User: The target is a ChrR-like cupin domain-containing protein from unclassified Candidatus Rokubacteria.

Target sequence: MIVKETARSTYLDVSQTAWERTRFPGVEVKMLYQDASGRQTSLVRMAPGARLPTHRHVGVEQSYLLEGTLVDEDGACGAGDFVWRRAGSVHEAWSPDGCVVLGIFERPNEFLDG

Starting nanobody, numbered sequentially: QVQLVESGGGSVQAGGSLRLSCAASGQTSSIDAAGWFRQAPGKEREGVAALNIVTGKTYYADSVKGRFTVSLDNAKNTVYLQMNSLKPEDTALYYCAASNSLFVSTLPAADYNYWGQGTQVTVSA

Here is the predicted structure of the unmutated complex.
């Protein structure tokens, strides 16, 4: 929820911003920033066992783990650590014990789960 | 892949109504948002109305609020735009768009992966 907006800055109360469900069970998002070019910054919350099916990183995705663990085919990223994905790369990601991630996206991901 | 086909465009006098349709085919179960965009000659494409299919929330540009309504018929995989109280400034090529992205910002065009070819709406004074 916007607390204050000036010509230079927008201040958010993140605790007052609602989590929104996605079409993926156990995956919710809280949007913090977005612009007309497609850049997005959000919190992603994953319940234990939740999965993000195969998706393409259309732009670079940067992720800081706030809580828990995010896992993919190549490895795991735990709380306090950071991972980024090259534009064009494709993977599946999941969280066995649940997680909260701060995600910074040059572009929205493209999900390939047909 | 998803294909989108718009229909329902045409010419109408100011104050009139039109209903646009956007039929989706292909892997439609992966779509989590649908939207309508328009582009007038010499102007940038702008978001008009959008629907988050997961939450049911709708979003409208300020210029069309109260006049346009977006809706979905899941059985037909079809998204509609009901346009009432049309004005000459609503004249544009109208595009349907759909997104299979996790994070749906509903009016920026950059958030949409699939696009129709457009249907012309012309509103005469």
């Amino acid at each position: 929820m916007i607390v204050k907006e000036t010509a230079r800055s927008t201040y958010l109360d993140v605790s007052q911003t609602a989590w929104e469900r996605t079409r993926f069970p156990g995956v919710e998002v809280k949007m913090l920033y977005q612009d007309a070019s497609g850049r997005q910054t959000s919190l992603v919350r994953m319940a234990p066992g939740a999965r993000l099916p195969t998706h393409r990183h259309v732009g670079v995705e940067q992720s800081y783990l706030l809580e828990g663990t995010l896992v993919d085919e190549d490895g795991a990223c735990g709380a306090g650590d950071f991972v980024w994905r090259r534009a064009g790369s494709v993977h599946e990601a999941w969280s066995p014990d649940g997680c909260v991630v701060l995600g910074i996206f040059e572009r929205p991901n493209e999900f390939l789960d047909g | 892949q998803v294909q989108l086909v718009e229909s329902g465009g045409g010419s109408v006098q100011a104050g009139g109504s039109l209903r646009l349709s956007c039929a989706a085919s292909g892997q439609t179960s992966s779509i989590d948002a649908a939207g309508w965009f328009r582009q007038a000659p010499g102007k940038e494409r702008e978001g008009v109305a959008a629907l988050n299919i997961v939450t049911g929330k709708t979003y409208y540009a300020d210029s069309v609020k109260g006049r346009f309504t977006v809706s979905l018929d899941n059985a037909k995989n079809t998204v509609y735009l009901q346009m009432n109280s049309l004005k000459p400034e609503d004249t544009a090529l109208y595009y349907c768009a759909a997104s299979n992205s996790l994070f749906v910002s509903t009016l920026p065009a950059a958030d949409y992966n699939y696009w129709g070819q457009g249907t012309q709406v012309t509103v005469s004074a």

Model: Structures and outcomes here are computed rather than measured, with every effect resting on how a structure prediction model scores the interface.

User: What does N100Y, written N100→Y, do together with S105→Y in the first round?

Model: N100→Y/S105→Y is expected to reduce affinity sharply. In the nanobody's CDR3, N100 hydrogen-bonds with the target's R23 and F111, and S105 with its Q34. The variant has no reliable pose. Two bulky rings may not fit where small polar groups sit, though neither can be blamed individually.

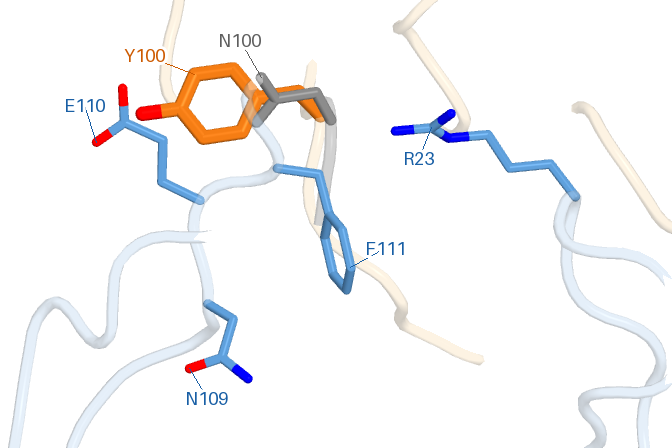
N100→Y beside the target's R23, N109, E110 and F111, with the old side chain gray, the new one orange and target residues blue. Dashes in these pictures mark polar contacts in a single prediction; the text counts only contacts that most of the models share.

User: How about V54→H/K57→Y in CDR2?

Model: It is far inferior by the score. V54 lies against the target's R21, T22 and R23, and K57 forms a salt bridge with its E20. The model cannot place this variant with confidence. Tyrosine lacks the charge for that bridge, which is one possible cause.

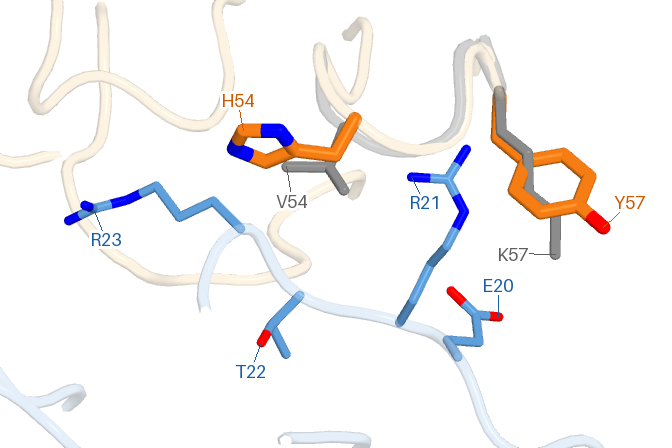
V54→H/K57→Y laid onto the earlier pose, with the target's E20, R21, T22 and R23.

User: And L102→I/S105→N in CDR3?

Model: This pair is expected to enhance affinity, and it becomes the parent sequence. I102 keeps leucine's hydrophobic contacts with the target's T22, F24 and F111 but loses V29 and L52. N105 only grazes the target's E20, M31 and Q34, giving up serine's hydrogen bond, and the binder's N100 loses its backbone pairing with target F111. These losses do not explain the gain.

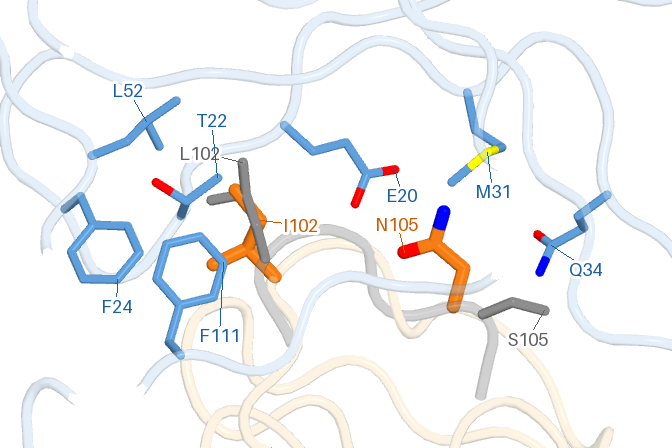
L102→I/S105→N among the target's E20, T22, F24, M31, Q34, L52 and F111.

User: What happens with N100→D/F103→I?

Model: Predicted affinity falls steeply, and no dependable pose remains. Aspartate lacks the amide with which N100 can donate a hydrogen bond to the target's F111 backbone. Isoleucine also replaces a ring resting on the target's V29, M31, Q40, V44 and F105. Either change could be responsible.

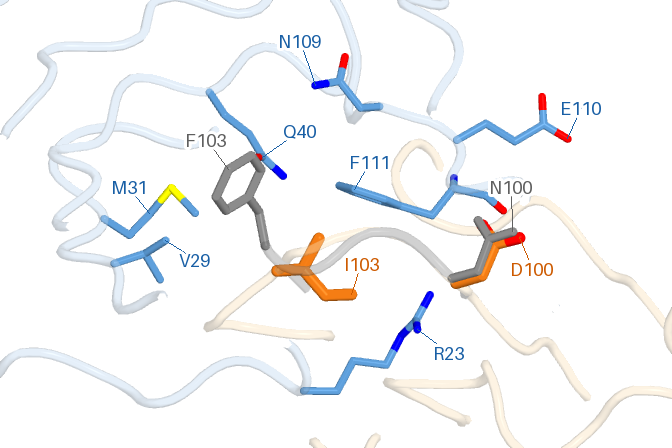
N100→D/F103→I with the target's R23, V29, M31, Q40 and F111.

User: What about D32→L/S101→W?

Model: The score rates it far inferior. D32, in CDR1, forms a salt bridge with the target's R23, while S101 hydrogen-bonds to the backbone of its N109. The variant's placement is uncertain, but leucine cannot pair with a charge, and tryptophan may crowd that target loop.

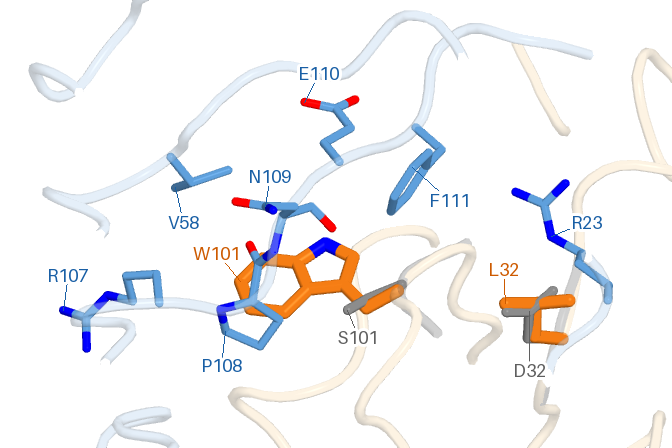
D32→L/S101→W laid onto the earlier pose, near the target's R23 and R107 through F111.

User: What does P108→I do alone?

Model: It is expected to enhance affinity and is carried forward. The binder's proline, in CDR3, touches only the target's A36, whereas isoleucine covers Q34, D35 and A36. The broader packing of a branched hydrophobic side chain plausibly accounts for the gain.

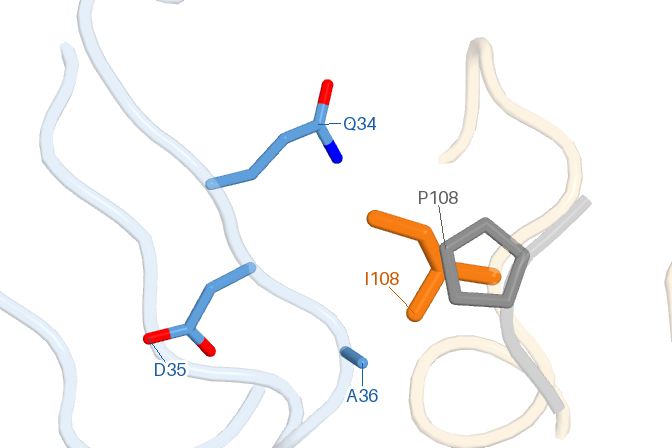
P108→I against the target's Q34, D35 and A36.

User: How does A34→M/T55→S/D111→N compare?

Model: It is about level by the score, so the parent sequence stays. Binder position 34 makes no lasting contact either way, position 55 stays at the fringe, and N111 preserves aspartate's hydrogen bond to the target's Q40. Elsewhere, the binder's F103 trades target F105 for E20, and V54 loses its backbone bond to target R21.

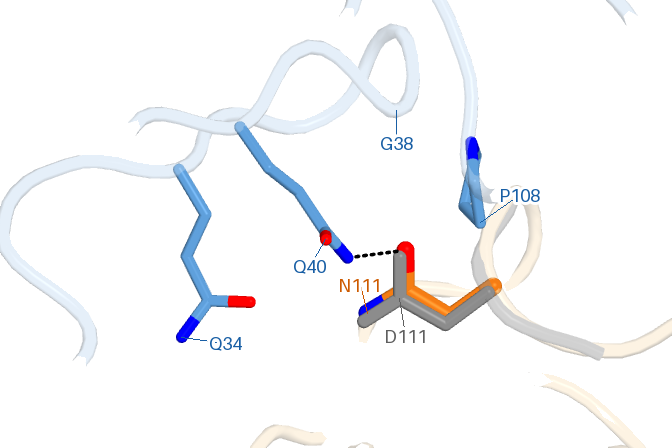
D111→N with the target's Q34, G38, Q40 and P108.

User: And T55→S by itself?

Model: That is expected to reduce affinity. T55, in CDR2, merely brushes the target's E20 and R21, and serine brushes only R21. Farther away, the binder's D111 loses its bond to target Q40, and F103 its contact with target F105. Threonine's methyl group may help shape the loop, an indirect effect at most.

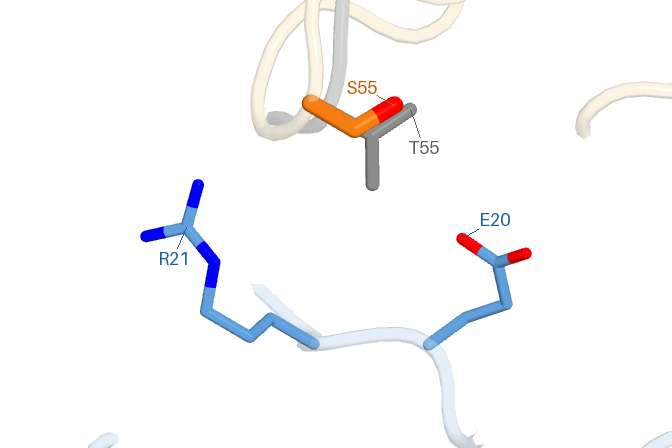
T55→S near the target's E20 and R21.

User: What if the round is T55→S/D111→N?

Model: Predicted affinity is essentially unchanged, and neither mutation is kept. S55 skims the target's E20, while N111 replaces the hydrogen bond to target Q40 with faint contacts around it. Since T55→S alone is inferior, D111→N appears to compensate, although the contacts do not show how.

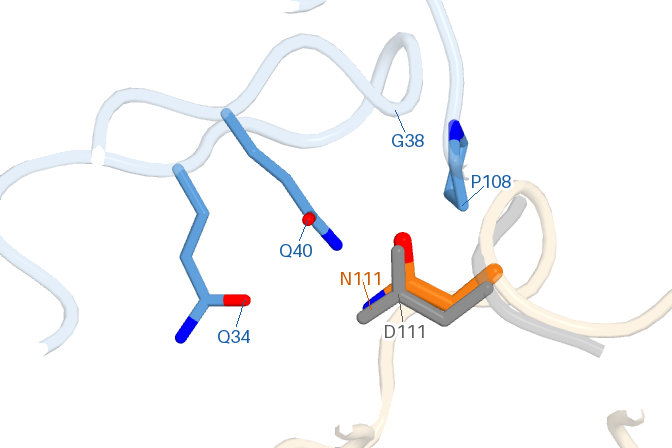
D111→N beside the target's Q34, G38, Q40 and P108.

User: What comes of V54→I/N105→G?

Model: The score is comparable, leaving the parent sequence in place. Like valine, I54 lies on the target's R21, T22 and R23 and bonds to R21 through its backbone. Neither N105 nor glycine holds a steady contact, so the interface changes little.

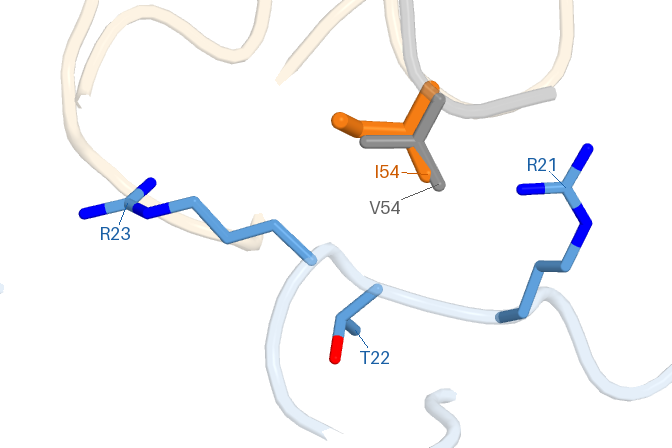
V54→I against the target's R21, T22 and R23.

User: And S29→Y/D32→N/I102→A?

Model: A large drop in affinity is expected, with no trustworthy pose. S29, in CDR1, hardly reaches the target's R23, but D32→N removes the charge paired with that arginine. I102→A also strips most of the side chain meeting the target's T22, F24 and F111. Either loss could matter, and the added tyrosine may too.

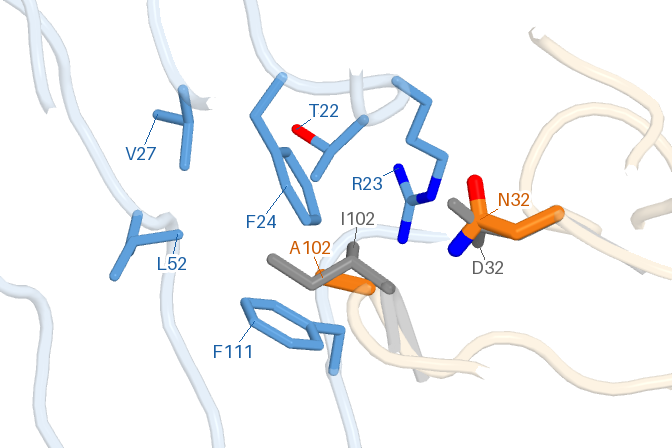
D32→N/I102→A with the target's T22, R23, F24, V27, L52 and F111.

User: How does D32→G/S101→N fare?

Model: It is far inferior by the score, and the model finds no convincing placement. Glycine removes the salt bridge to the target's R23, and asparagine may not reproduce serine's bond to the target's N109 backbone. Losing the acid at binder position 32 is a recurring suspect.

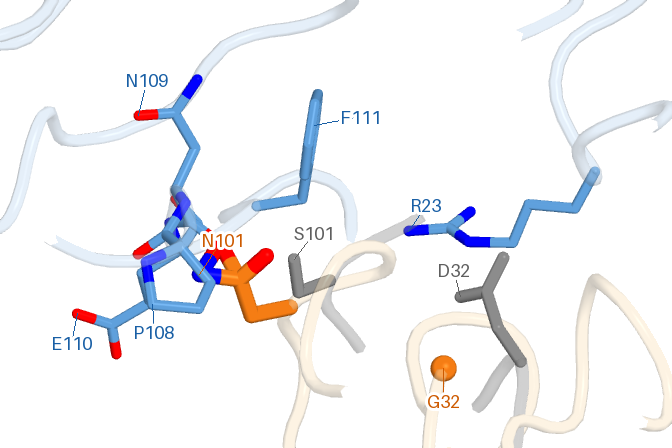
D32→G/S101→N near the target's R23 and P108 through F111.

User: What about A34→M/V54→H/D111→N?

Model: This combination is superior by the score and becomes the parent sequence. M34 has no steady target contact. H54 gives up the target's R21 and T22 but stays on R23, and N111 swaps the bond to target Q40 for packing on P108. The binder's N100 regains its backbone pairing with target F111 and meets E110, while S101 gains a backbone bond to target R23. F103 loses its contact with target F105.

The added bonds may explain the gain, though no mutation is isolated. Histidine is tolerated here, which suggests K57→Y is the problem in the second round, albeit on a different parent sequence.

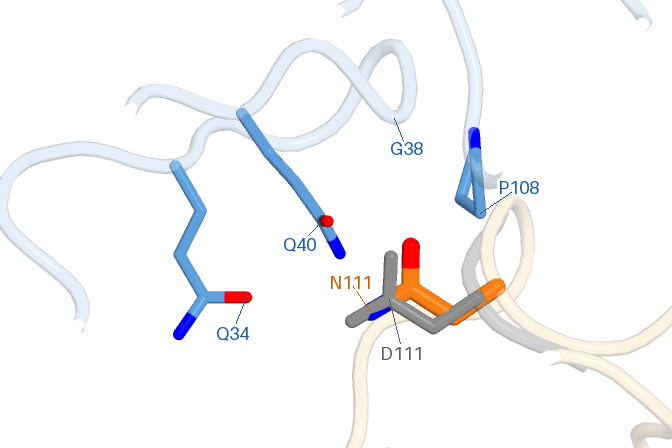
D111→N among the target's Q34, G38, Q40 and P108.

User: What does N100→E/Y114→I do?

Model: It is expected to reduce affinity. E100 keeps the backbone pairing with the target's F111 but loses the other bond to that residue, along with asparagine's contacts to R23 and E110. I114 loses tyrosine's slight touch on target E110, which the binder's N113 now meets. Glutamate is longer, cannot donate a side-chain hydrogen bond and may repel E110, making it the likelier cause.

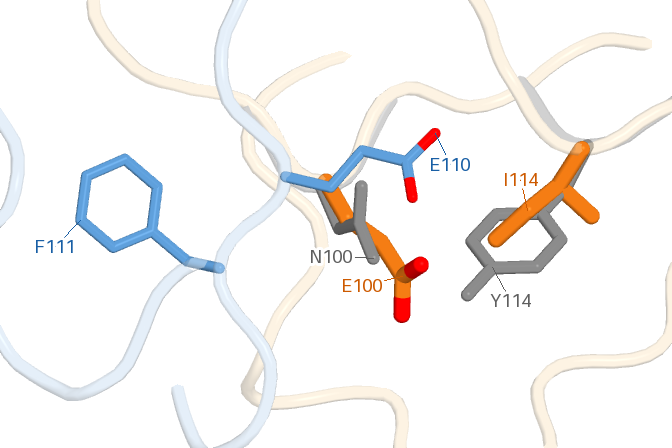
N100→E/Y114→I beside the target's E110 and F111.

User: And D32→A/A110→V?

Model: Affinity is predicted to fall greatly, and the pose becomes unreliable. Alanine again abolishes the salt bridge with the target's R23. A110, in CDR3, sits against the target's S37, where valine might be too bulky, but its effect cannot be separated.

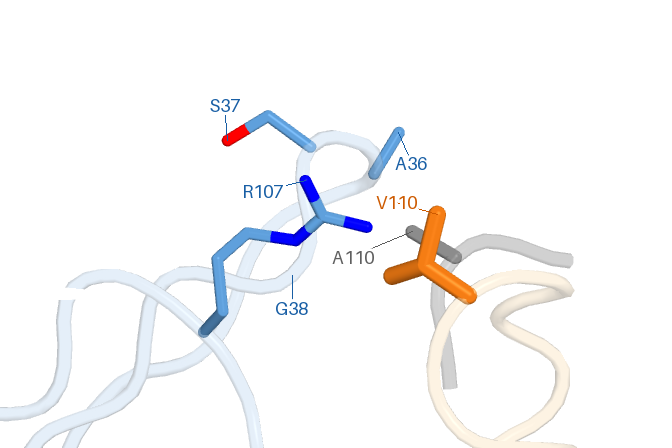
A110→V near the target's A36, S37, G38 and R107.

User: How does F103→N/N111→M turn out?

Model: The score finds it superior, so both mutations are carried forward. F103 rests on the target's E20, V29 and M31; asparagine keeps V29, drops M31 and hydrogen-bonds to E20. M111 extends asparagine's packing on target P108 to Q40 as well. An amide may suit the acidic E20 better than a ring does, and methionine adds reach, but their shares are unknown.

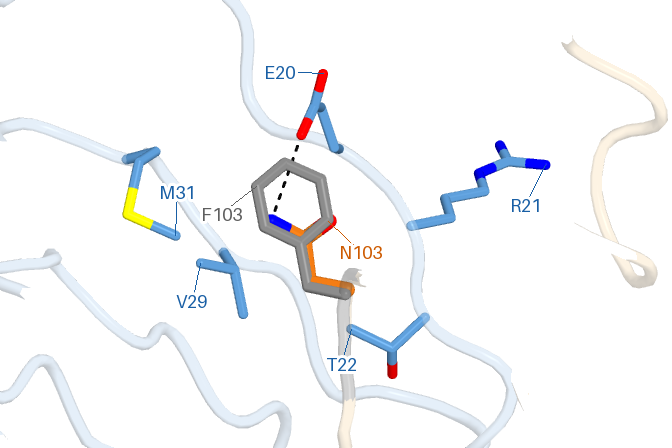
F103→N with the target's E20, R21, T22, V29 and M31.

User: What about D32→W/N100→S/A110→S?

Model: It is expected to reduce affinity severely, with no credible pose. Tryptophan removes the charge facing the target's R23, serine may be too short to match N100's bond to the target's F111 backbone, and S110 adds a hydroxyl where alanine meets target S37. The parent sequence stands.

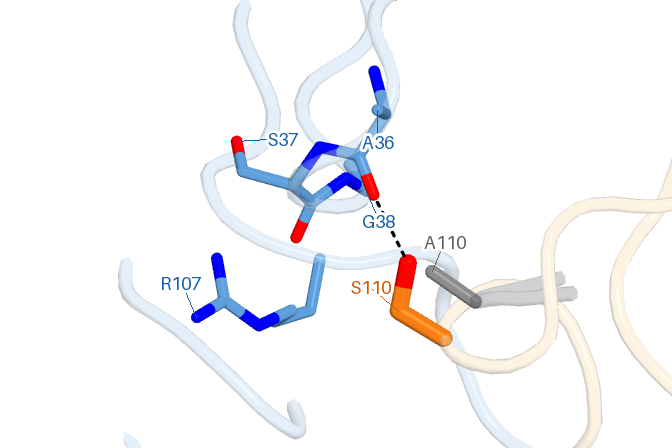
A110→S beside the target's A36, S37, G38 and R107.

User: Which design is best overall?

Model: The one carrying A34→M/V54→H/L102→I/F103→N/S105→N/P108→I/D111→M, which is far superior to the start by the score and has a confidently predicted interface.

Its sequence is: QVQLVESGGGSVQAGGSLRLSCAASGQTSSIDAMGWFRQAPGKEREGVAALNIHTGKTYYADSVKGRFTVSLDNAKNTVYLQMNSLKPEDTALYYCAASNSINVNTLIAAMYNYWGQGTQVTVSA

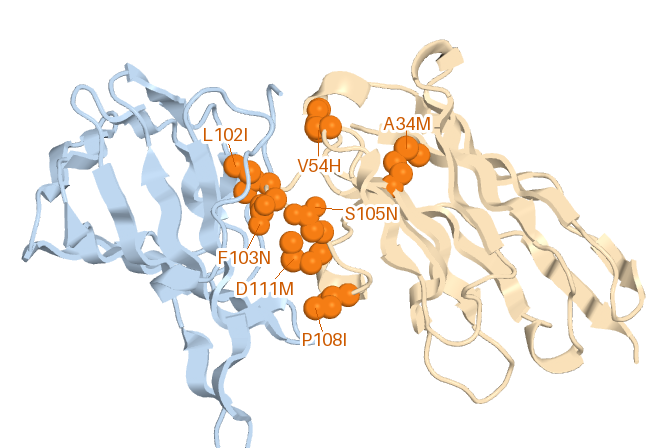
The whole final complex, with the target pale blue, the binder pale orange and side chains that differ from the start as orange spheres.

User: What does this target want from a binder?

Model: The predictions favor an acid at binder position 32 to pair with the target's R23, which also meets the binder's S30, H54, N100 and S101. They favor short polar side chains, N100 and S101, bonding to the target's backbone at F111 and N109, with N113 bonding to its E110.

Hydrophobic side chains suit three patches: I102 on the target's T22, F24 and F111, I108 on its Q34 to A36, and M111 on its Q40 and P108. The binder's N103 and N105 supply hydrogen bonds to target E20, and its small A110 rests on target S37.

The predictions argue against removing the charge at binder position 32, replacing N100 or S101, or making T55→S alone. Every variant altering D32, N100 or S101 is inferior, although each carries other mutations, so that advice rests on a consistent pattern rather than isolated tests.